# A minibinder against a DUF6985 domain

A tyrosine on a short helix marks this site on a DUF6985 domain-containing protein from Gammaproteobacteria. Around it lie a loop phenylalanine and many glutamates, which a 66-residue minibinder meets mainly with its helices 1 and 3.

Target: MKTINITWKAGEEFHEGTAGLTAWHDFQGYGSVEFLTREDLAIADSMQQWFIDNEKRIYALVCDYVNDNYQELLEDSEFLDVFDEDSESYETGVGEVSEADMQAGDIFKLMQLSGFILHHPDKNAVGMIFECAWDEEHGFGIVIQGDSIILQDGAQVAYRSLKS

Starting binder: MTLEELADAVLEIGMDLYMKKKRLERRERDGKITPEEQAELDEIRSSGLIEEYFSLYIRLEKIINQ

Co-folded model of the target and the binder:
Amino acid sequence: MKTINITWKAGEEFHEGTAGLTAWHDFQGYGSVEFLTREDLAIADSMQQWFIDNEKRIYALVCDYVNDNYQELLEDSEFLDVFDEDSESYETGVGEVSEADMQAGDIFKLMQLSGFILHHPDKNAVGMIFECAWDEEHGFGIVIQGDSIILQDGAQVAYRSLKS
Amino acid sequence: MTLEELADAVLEIGMDLYMKKKRLERRERDGKITPEEQAELDEIRSSGLIEEYFSLYIRLEKIINQ
């Protein structure tokens, strides 16, 4: 069975990790994915195992949420004023997106994963940060706990989930 | 101004820099980055400001919640 291996760099107030993730390549092309935690790295193996055990469920929750709420997310944005009629595309927070992809709601072209925020497994929670087409300046942050998205807004809400 | 308001402002600045870094890195990978944008990205990478703002936020949050 293929598993991820998060390589951590210890910090004073928080720790930074990286790993290659194939399950999320639809949101972030090929490359490494960032992780952050305030937890003691003594539990790094437990956090990694929690992520492995829950990764597919989290992926499905994110996809379901964005697909179900796509139109509302776009309606709250003013970036659509930057339409280029020659290319029939918009310049967005994830780069150029065609009008066709915008209208189709192809979330894999409208979002790119920036990283995960991990917690003690007992919290049964994860934060996520995305670049997104509808909010270049603030991005899109999600906090999942259990089977629910409990917070979503700009990227900062995912980071606030690190509060002790 | 409260400590909570200060902590929120610090986090917002750090996150804005983080998101700007991600946008510029994408433009760099796509070959669309301008010389001015490259200079901004280089400064963000060398300054350590993102890490400093996130660390400051965490220290403030600890004071608020002690």
């Amino acid at each position: 069975m293929k598993t991820i291996n998060i390589t951590w760099k210890a910090g004073e107030e928080f720790h930074e990790g990286t790993a290659g993730l194939t399950a999320w390549h639809d949101f972030q092309g090929y490359g490494s994915v960032e992780f952050l935690t305030r937890e003691d790295l003594a539990i790094a193996d437990s956090m990694q195992q929690w992520f492995i055990d829950n990764e597919k469920r989290i992926y499905a929750l994110v996809c379901d949420y964005v697909n179900d709420n796509y139109q509302e997310l776009l309606e709250d944005s003013e970036f659509l004023d930057v339409f280029d009629e020659d290319s029939e595309s918009y310049e967005t927070g994830v780069g150029e997106v065609s009008e066709a992809d915008m209208q189709a709601g192809d979330i894999f072209k409208l979002m790119q994963l920036s990283g995960f925020i991990l917690h003690h497994p007992d919290k049964n929670a994860v934060g996520m940060i995305f670049e997104c087409a509808w909010d270049e300046e603030h991005g899109f942050g999600i906090v999942i706990q259990g089977d629910s998205i409990i917070l979503q807004d700009g990227a900062q809400v995912a980071y606030r989930s690190l509060k002790s | 101004m409260t400590l909570e308001e200060l902590a929120d402002a610090v986090l917002e600045i750090g996150m804005d820099l983080y998101m700007k870094k991600k946008r510029l890195e994408r433009r760099e990978r796509d070959g669309k980055i301008t010389p001015e944008e490259q200079a901004e990205l280089d400064e963000i990478r060398s300054s350590g400001l993102i890490e400093e703002y996130f660390s400051l936020y965490i220290r403030l949050e600890k004071i608020i919640n002690q």

Every structure here, and every gain, loss or tie, is a computed estimate rather than a measurement. Each trial alters the working design, the best binder so far.

## The glutamate-rich surfaces

Trial 1 changes tyrosine 18 to asparagine and arginine 26 to leucine, which is expected to leave binding about as it is. On helix 1, Asn18 loses the hydrogen bond to target Glu34. Leu26 still rests against target Val94 but gives up the salt bridge to Glu131 and the hydrogen bond to the Gly93 backbone. These polar links seem dispensable, though the pair is not kept.

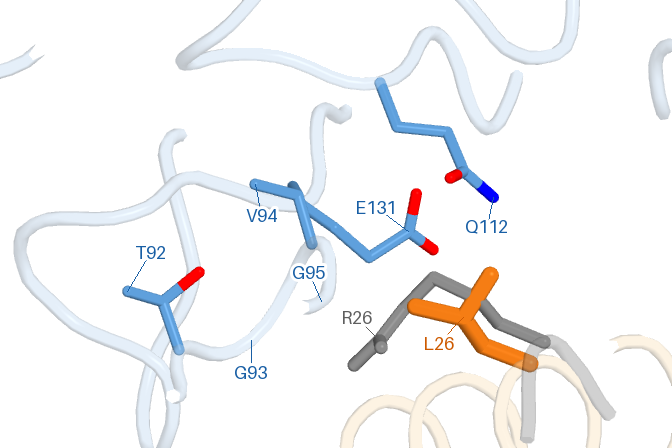
Arginine 26 to leucine near target Gly93, Val94 and Glu131, with the old side chain gray, the new one orange and target residues blue. Throughout, dashed lines are the polar contacts of just the one model drawn; the text goes by what most predictions agree on, which may be fewer bonds.

In trial 2, the serine 55 to asparagine variant is predicted to bind more strongly. Ser55, on helix 3, only lies against target Glu13. The longer amide also hydrogen-bonds to that residue's backbone and reaches Phe14, plausibly securing the helix to this target loop. The variant becomes the working design.

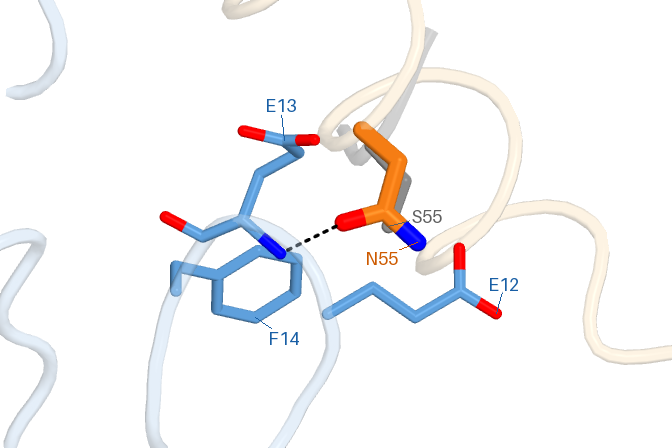
Serine 55 to asparagine beside target Glu12, Glu13 and Phe14.

Were the binder to take on lysine 32 to arginine, as in trial 3, modelled binding would hardly change. This loop position keeps its charge but loses the salt bridge to target Glu96, suggesting that the bridge contributes little. Lys32 stays.

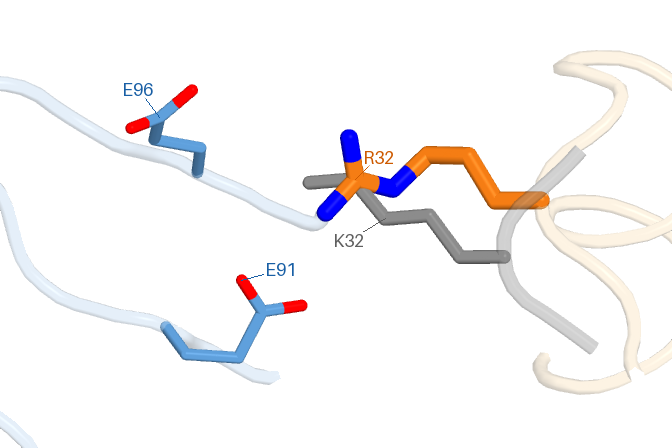
Lysine 32 to arginine, with target Glu91 and Glu96.

## Around the target's short helix

In this model, glutamate 12 to glutamine (trial 4) appears to leave the binder no better or worse. Binder Glu12, on helix 1, has no lasting partner, and the neutral amide only grazes target His138 and Gln156. It is not adopted.

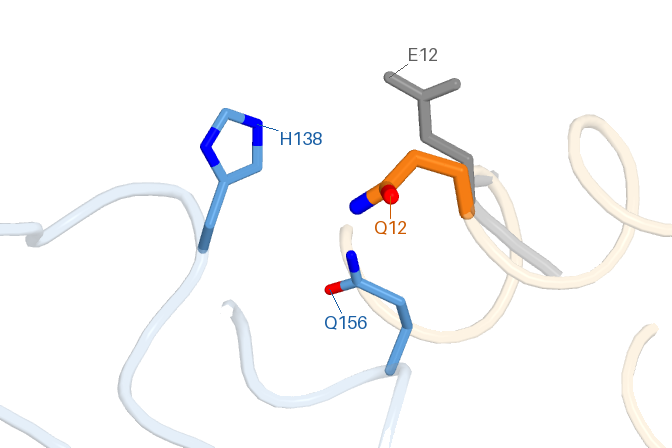
Glutamate 12 to glutamine near target His138 and Gln156.

Aspartate 8 to glutamate, in trial 5, probably leaves predicted binding just as tight. The extra methylene turns a glancing contact with target Arg160 into a salt bridge, but exposed ion pairs compete with water and often yield little. Asp8 remains.

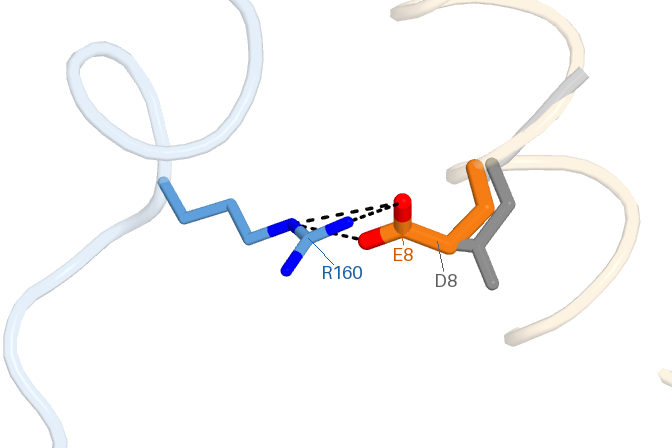
Aspartate 8 to glutamate beside target Arg160.

Trial 6 combines methionine 15 to histidine with glutamate 61 to lysine, and is expected to weaken binding greatly. Met15 lies against target Ile129, Ala155, Gln156 and Tyr159; histidine trades Ile129 for His138, hydrogen-bonding to its backbone. On helix 3, Lys61 loses the salt bridge to target Arg38 and the hydrogen bonds to Ser161, and brings positive charge close to Lys163. Either a polar ring on a largely nonpolar patch or the charge reversal could be responsible, and both are dropped.

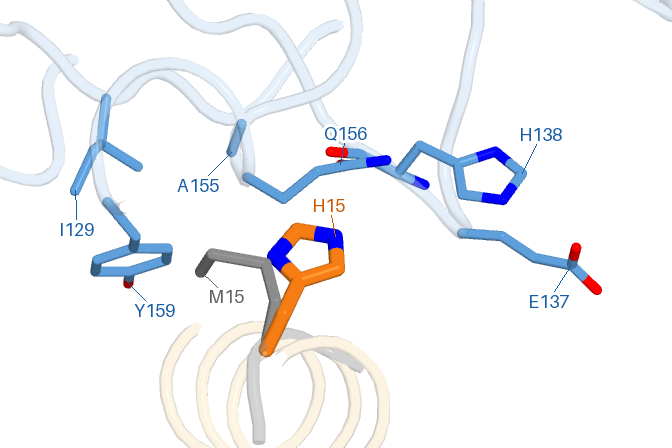
Methionine 15 to histidine among target Ile129, His138, Ala155, Gln156 and Tyr159.

## Helix 3 and the neighboring strands

The trial 7 variant, with glutamate 51 to lysine and phenylalanine 54 to asparagine, is computed to bind about as strongly as the working design. Lys51 turns repulsion from target Glu16 into a salt bridge but approaches the like charge of target Lys9. Asn54 still touches target Phe14 and Tyr159, without an aromatic ring. The effects may be small or may cancel, and neither substitution is kept.

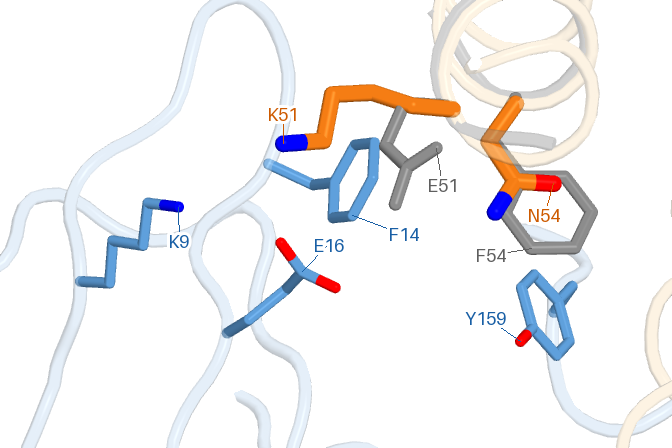
Glutamate 51 to lysine and phenylalanine 54 to asparagine, with target Lys9, Phe14, Glu16 and Tyr159.

With asparagine 55 to serine and isoleucine 58 to leucine, trial 8 would bring a loss of predicted binding. Ser55 gives up the hydrogen bond to the target's Glu13 backbone and the contact with Phe14, while Leu58 keeps isoleucine's neighbors, target Glu13, Phe14 and Arg38. Undoing trial 2 may explain the loss, though leucine's different branching could contribute. The pair is discarded.

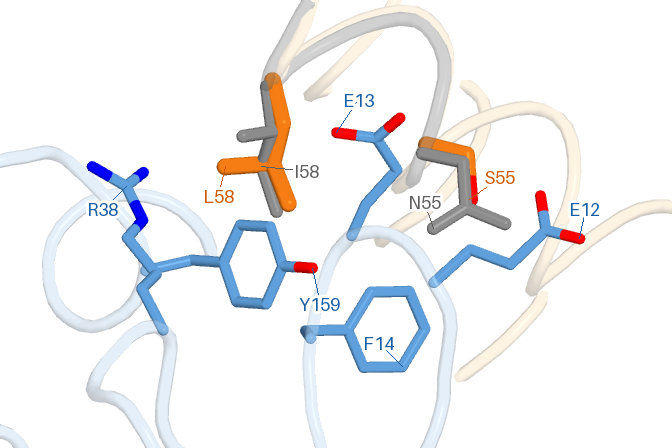
Isoleucine 58 to leucine and asparagine 55 to serine near target Glu13, Phe14 and Arg38.

Glutamate 52 to lysine, in trial 9, appears to make no difference to modelled binding. Neither side chain holds a contact with the target, so the added positive charge finds no partner. Glu52 stays.

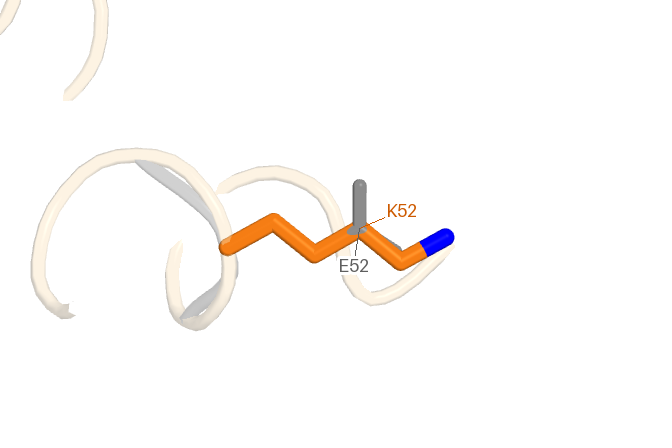
Glutamate 52 to lysine, with no target residue close enough to draw.

Trial 10, lysine 22 to phenylalanine with asparagine 55 to serine, probably leaves predicted affinity about level. On helix 1, Phe22 exchanges the salt bridge to target Glu34 for packing across Glu34, Ser114, Ile129 and Glu131. Ser55 again loses its backbone hydrogen bond. The ring may offset that loss, but it is never tested alone, and the working design stands.

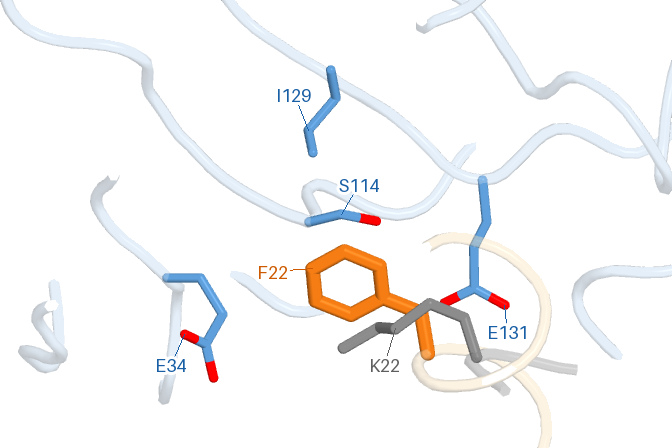
Lysine 22 to phenylalanine against target Glu34, Ser114, Ile129 and Glu131.

Isoleucine 58 to valine, in trial 11, is expected to weaken binding. Shorter by one carbon, valine still meets target Glu13 and Arg38 but no longer reaches Phe14. The salt bridges from binder Lys22 to target Glu34 and from binder Glu61 to target Arg38 also disappear. Isoleucine's reach seems to matter, and it is retained.

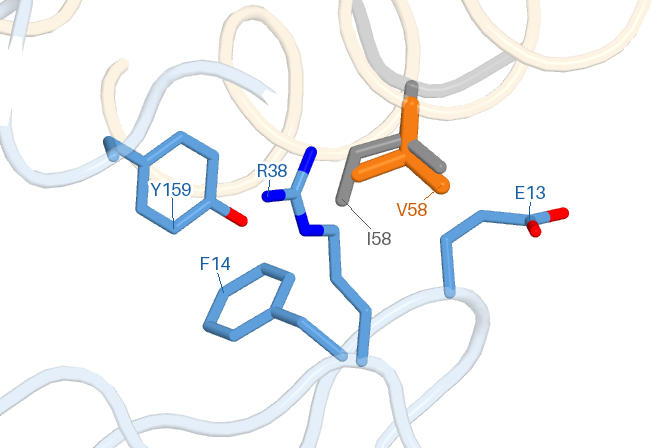
Isoleucine 58 to valine near target Glu13, Phe14 and Arg38.

In trial 12, the variant carrying asparagine 55 to tryptophan and tyrosine 57 to tryptophan is predicted to bind less strongly. Trp55 covers target Glu12, Glu13 and Phe14 but lacks the backbone hydrogen bond. Trp57 spreads over target Tyr159, Arg160, Leu162 and Lys163, in a region the tyrosine only skims. The lost bond or crowding by either ring may outweigh the broader contact, and neither is kept.

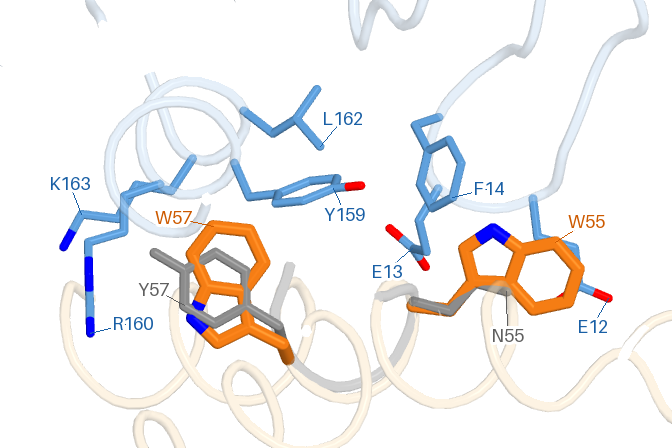
Asparagine 55 to tryptophan and tyrosine 57 to tryptophan, with target Glu12 to Phe14, Tyr159, Arg160, Leu162 and Lys163.

Were tyrosine 18 changed to leucine, as in trial 13, computed binding would stay about the same. Leucine loses the hydrogen bond to target Glu34 and merely brushes Tyr159. As in trial 1, that bond appears optional, but Tyr18 remains.

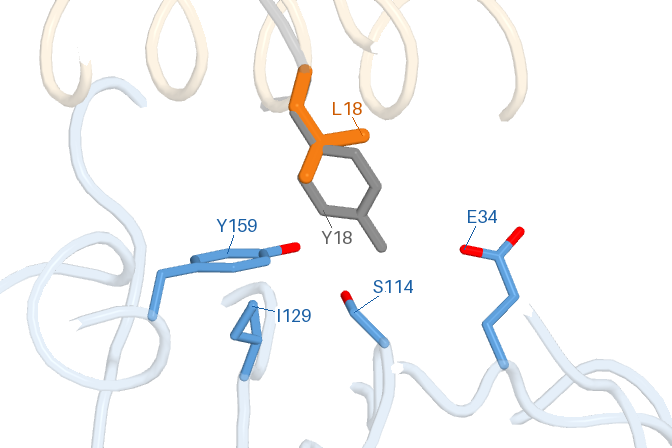
Tyrosine 18 to leucine, with target Glu34, Ser114, Ile129 and Tyr159.

## Target Tyr159 and the surrounding charges

In this model, methionine 15 to alanine with phenylalanine 54 to leucine (trial 14) appears to make the binder better at binding. Ala15 keeps target Ala155 and Gln156 but leaves Ile129 and Tyr159, while Leu54 preserves contact with target Phe14 and Tyr159. Elsewhere, binder Asp16 gains a hydrogen bond to target His138, and binder Tyr18 and Met19 reach target Ser114 and Gly139. Smaller side chains may let the helices settle better, but those same gains accompany the tie in trial 7, so they do not explain the result by themselves. The pair enters the working design, with the credit unresolved.

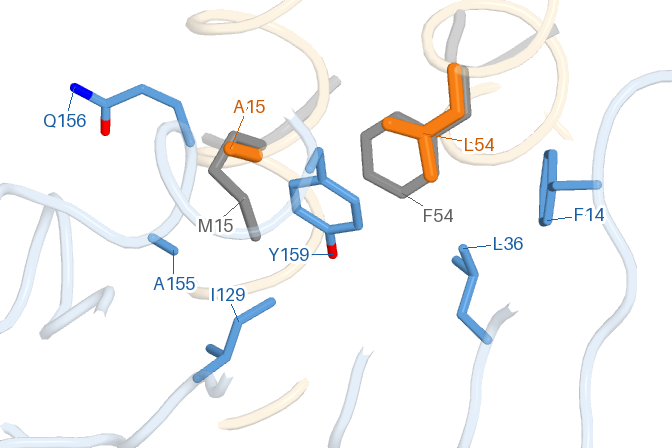
Methionine 15 to alanine and phenylalanine 54 to leucine, with target Phe14, Ile129, Ala155, Gln156 and Tyr159.

Lysine 62 to alanine, in trial 15, probably leaves modelled binding just as tight. The salt bridge to target Glu13 vanishes, perhaps cheaply because binder Arg59 also pairs with that glutamate. Lys62 stays.

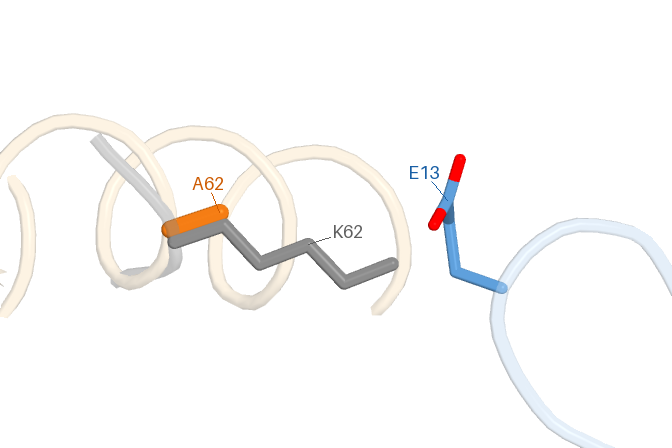
Lysine 62 to alanine beside target Glu13.

Trial 16, lysine 22 to arginine with glutamate 51 to valine, is expected to leave binding much as it is. Arg22 bridges target Glu131 as well as Glu34, and hydrogen-bonds to Ser32 and the Leu113 backbone. Val51 keeps contact with target Phe14 and removes the repulsion from Glu16. The cost of stripping water from arginine may offset its richer network. Neither is adopted.

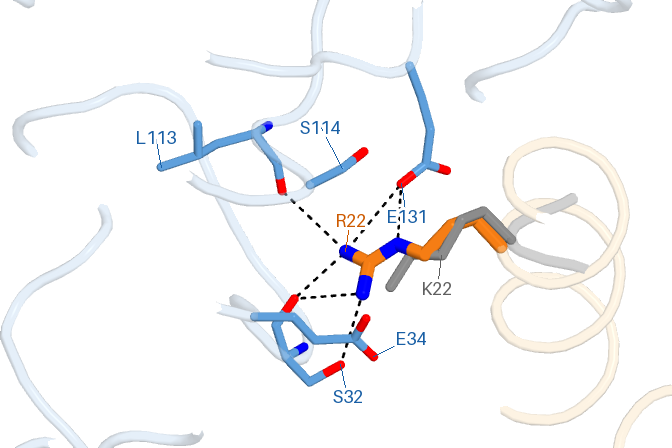
Lysine 22 to arginine among target Ser32, Glu34, Leu113, Ser114 and Glu131.

The arginine 59 to histidine variant of trial 17 is predicted to bind about as strongly as the working design. The shorter, mostly neutral histidine loses the salt bridges to target Glu12 and Glu13, again suggesting that these ion pairs add little. Arg59 remains.

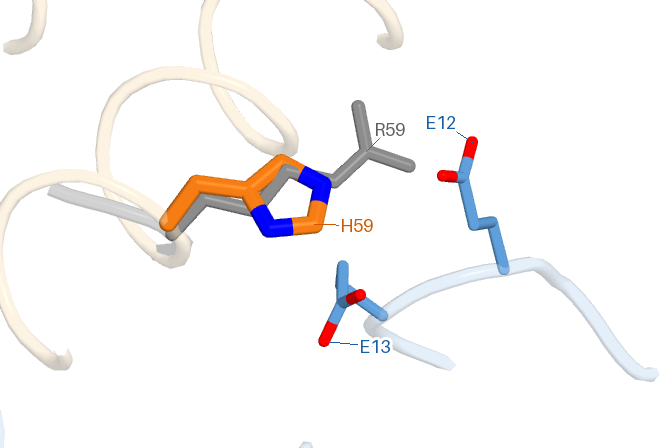
Arginine 59 to histidine near target Glu12 and Glu13.

With leucine 11 to tyrosine, trial 18 would bring a large loss of predicted binding. Leu11 sits against target Gln156 and Tyr159, and tyrosine adds hydrogen bonds to their backbones and to that of Arg160. However, binder Ala15 loses target Ala155, and binder Asp16 loses its bond to target His138. The larger ring may wedge helix 1 away, and Leu11 is kept.

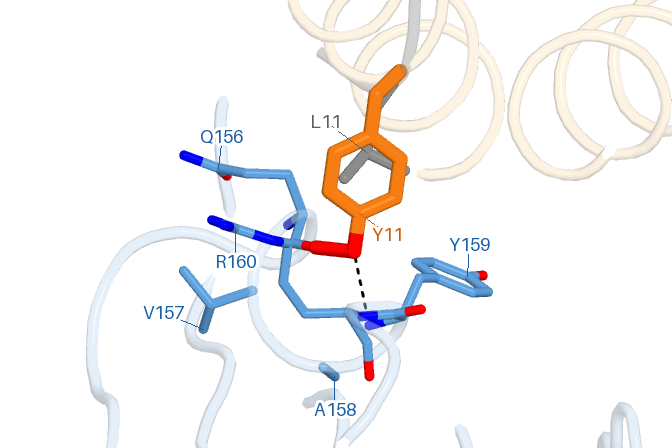
Leucine 11 to tyrosine against target Gln156, Tyr159 and Arg160.

## What the target wants

The best design comes from trial 14 and carries methionine 15 to alanine, phenylalanine 54 to leucine and serine 55 to asparagine. Its modelled interface is confident, and it is predicted to bind far better than the starting binder.

Final binder: MTLEELADAVLEIGADLYMKKKRLERRERDGKITPEEQAELDEIRSSGLIEEYLNLYIRLEKIINQ

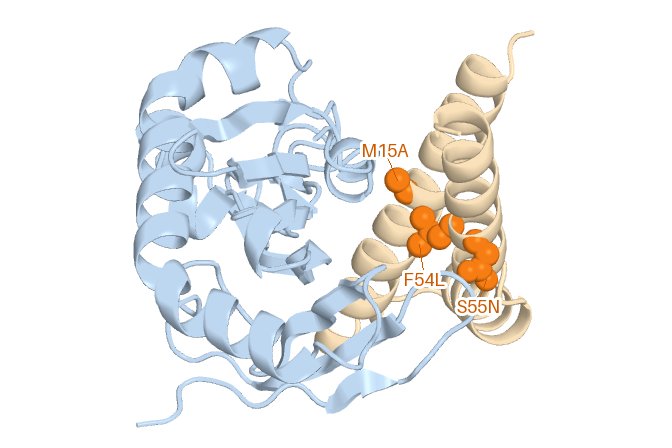
The final complex, with the target pale blue, the binder pale orange and the side chains that differ from the start as orange spheres.

The predictions favor a close fit around target Phe14 and the helix bearing Tyr159. On the binder, that means a moderate aliphatic side chain such as leucine at 11, isoleucine at 58 to reach the target's Phe14, and asparagine at 55 to hydrogen-bond to its Glu13 backbone. The smaller Ala15 and Leu54 are favored as a pair. Binder Glu61 suits target Arg38 and Ser161, though its contribution is not isolated.

Binder positions 18, 22, 26, 32, 51, 59 and 62 tolerate the changes tried, so salt bridges to the target's glutamates appear to offer little leverage. The predictions argue against tyrosine at 11, valine at 58, and the pairings of His15 with Lys61, Ser55 with Leu58, and Trp55 with Trp57. On this surface, side chains of the right size seem to count for more than added bulk or charge.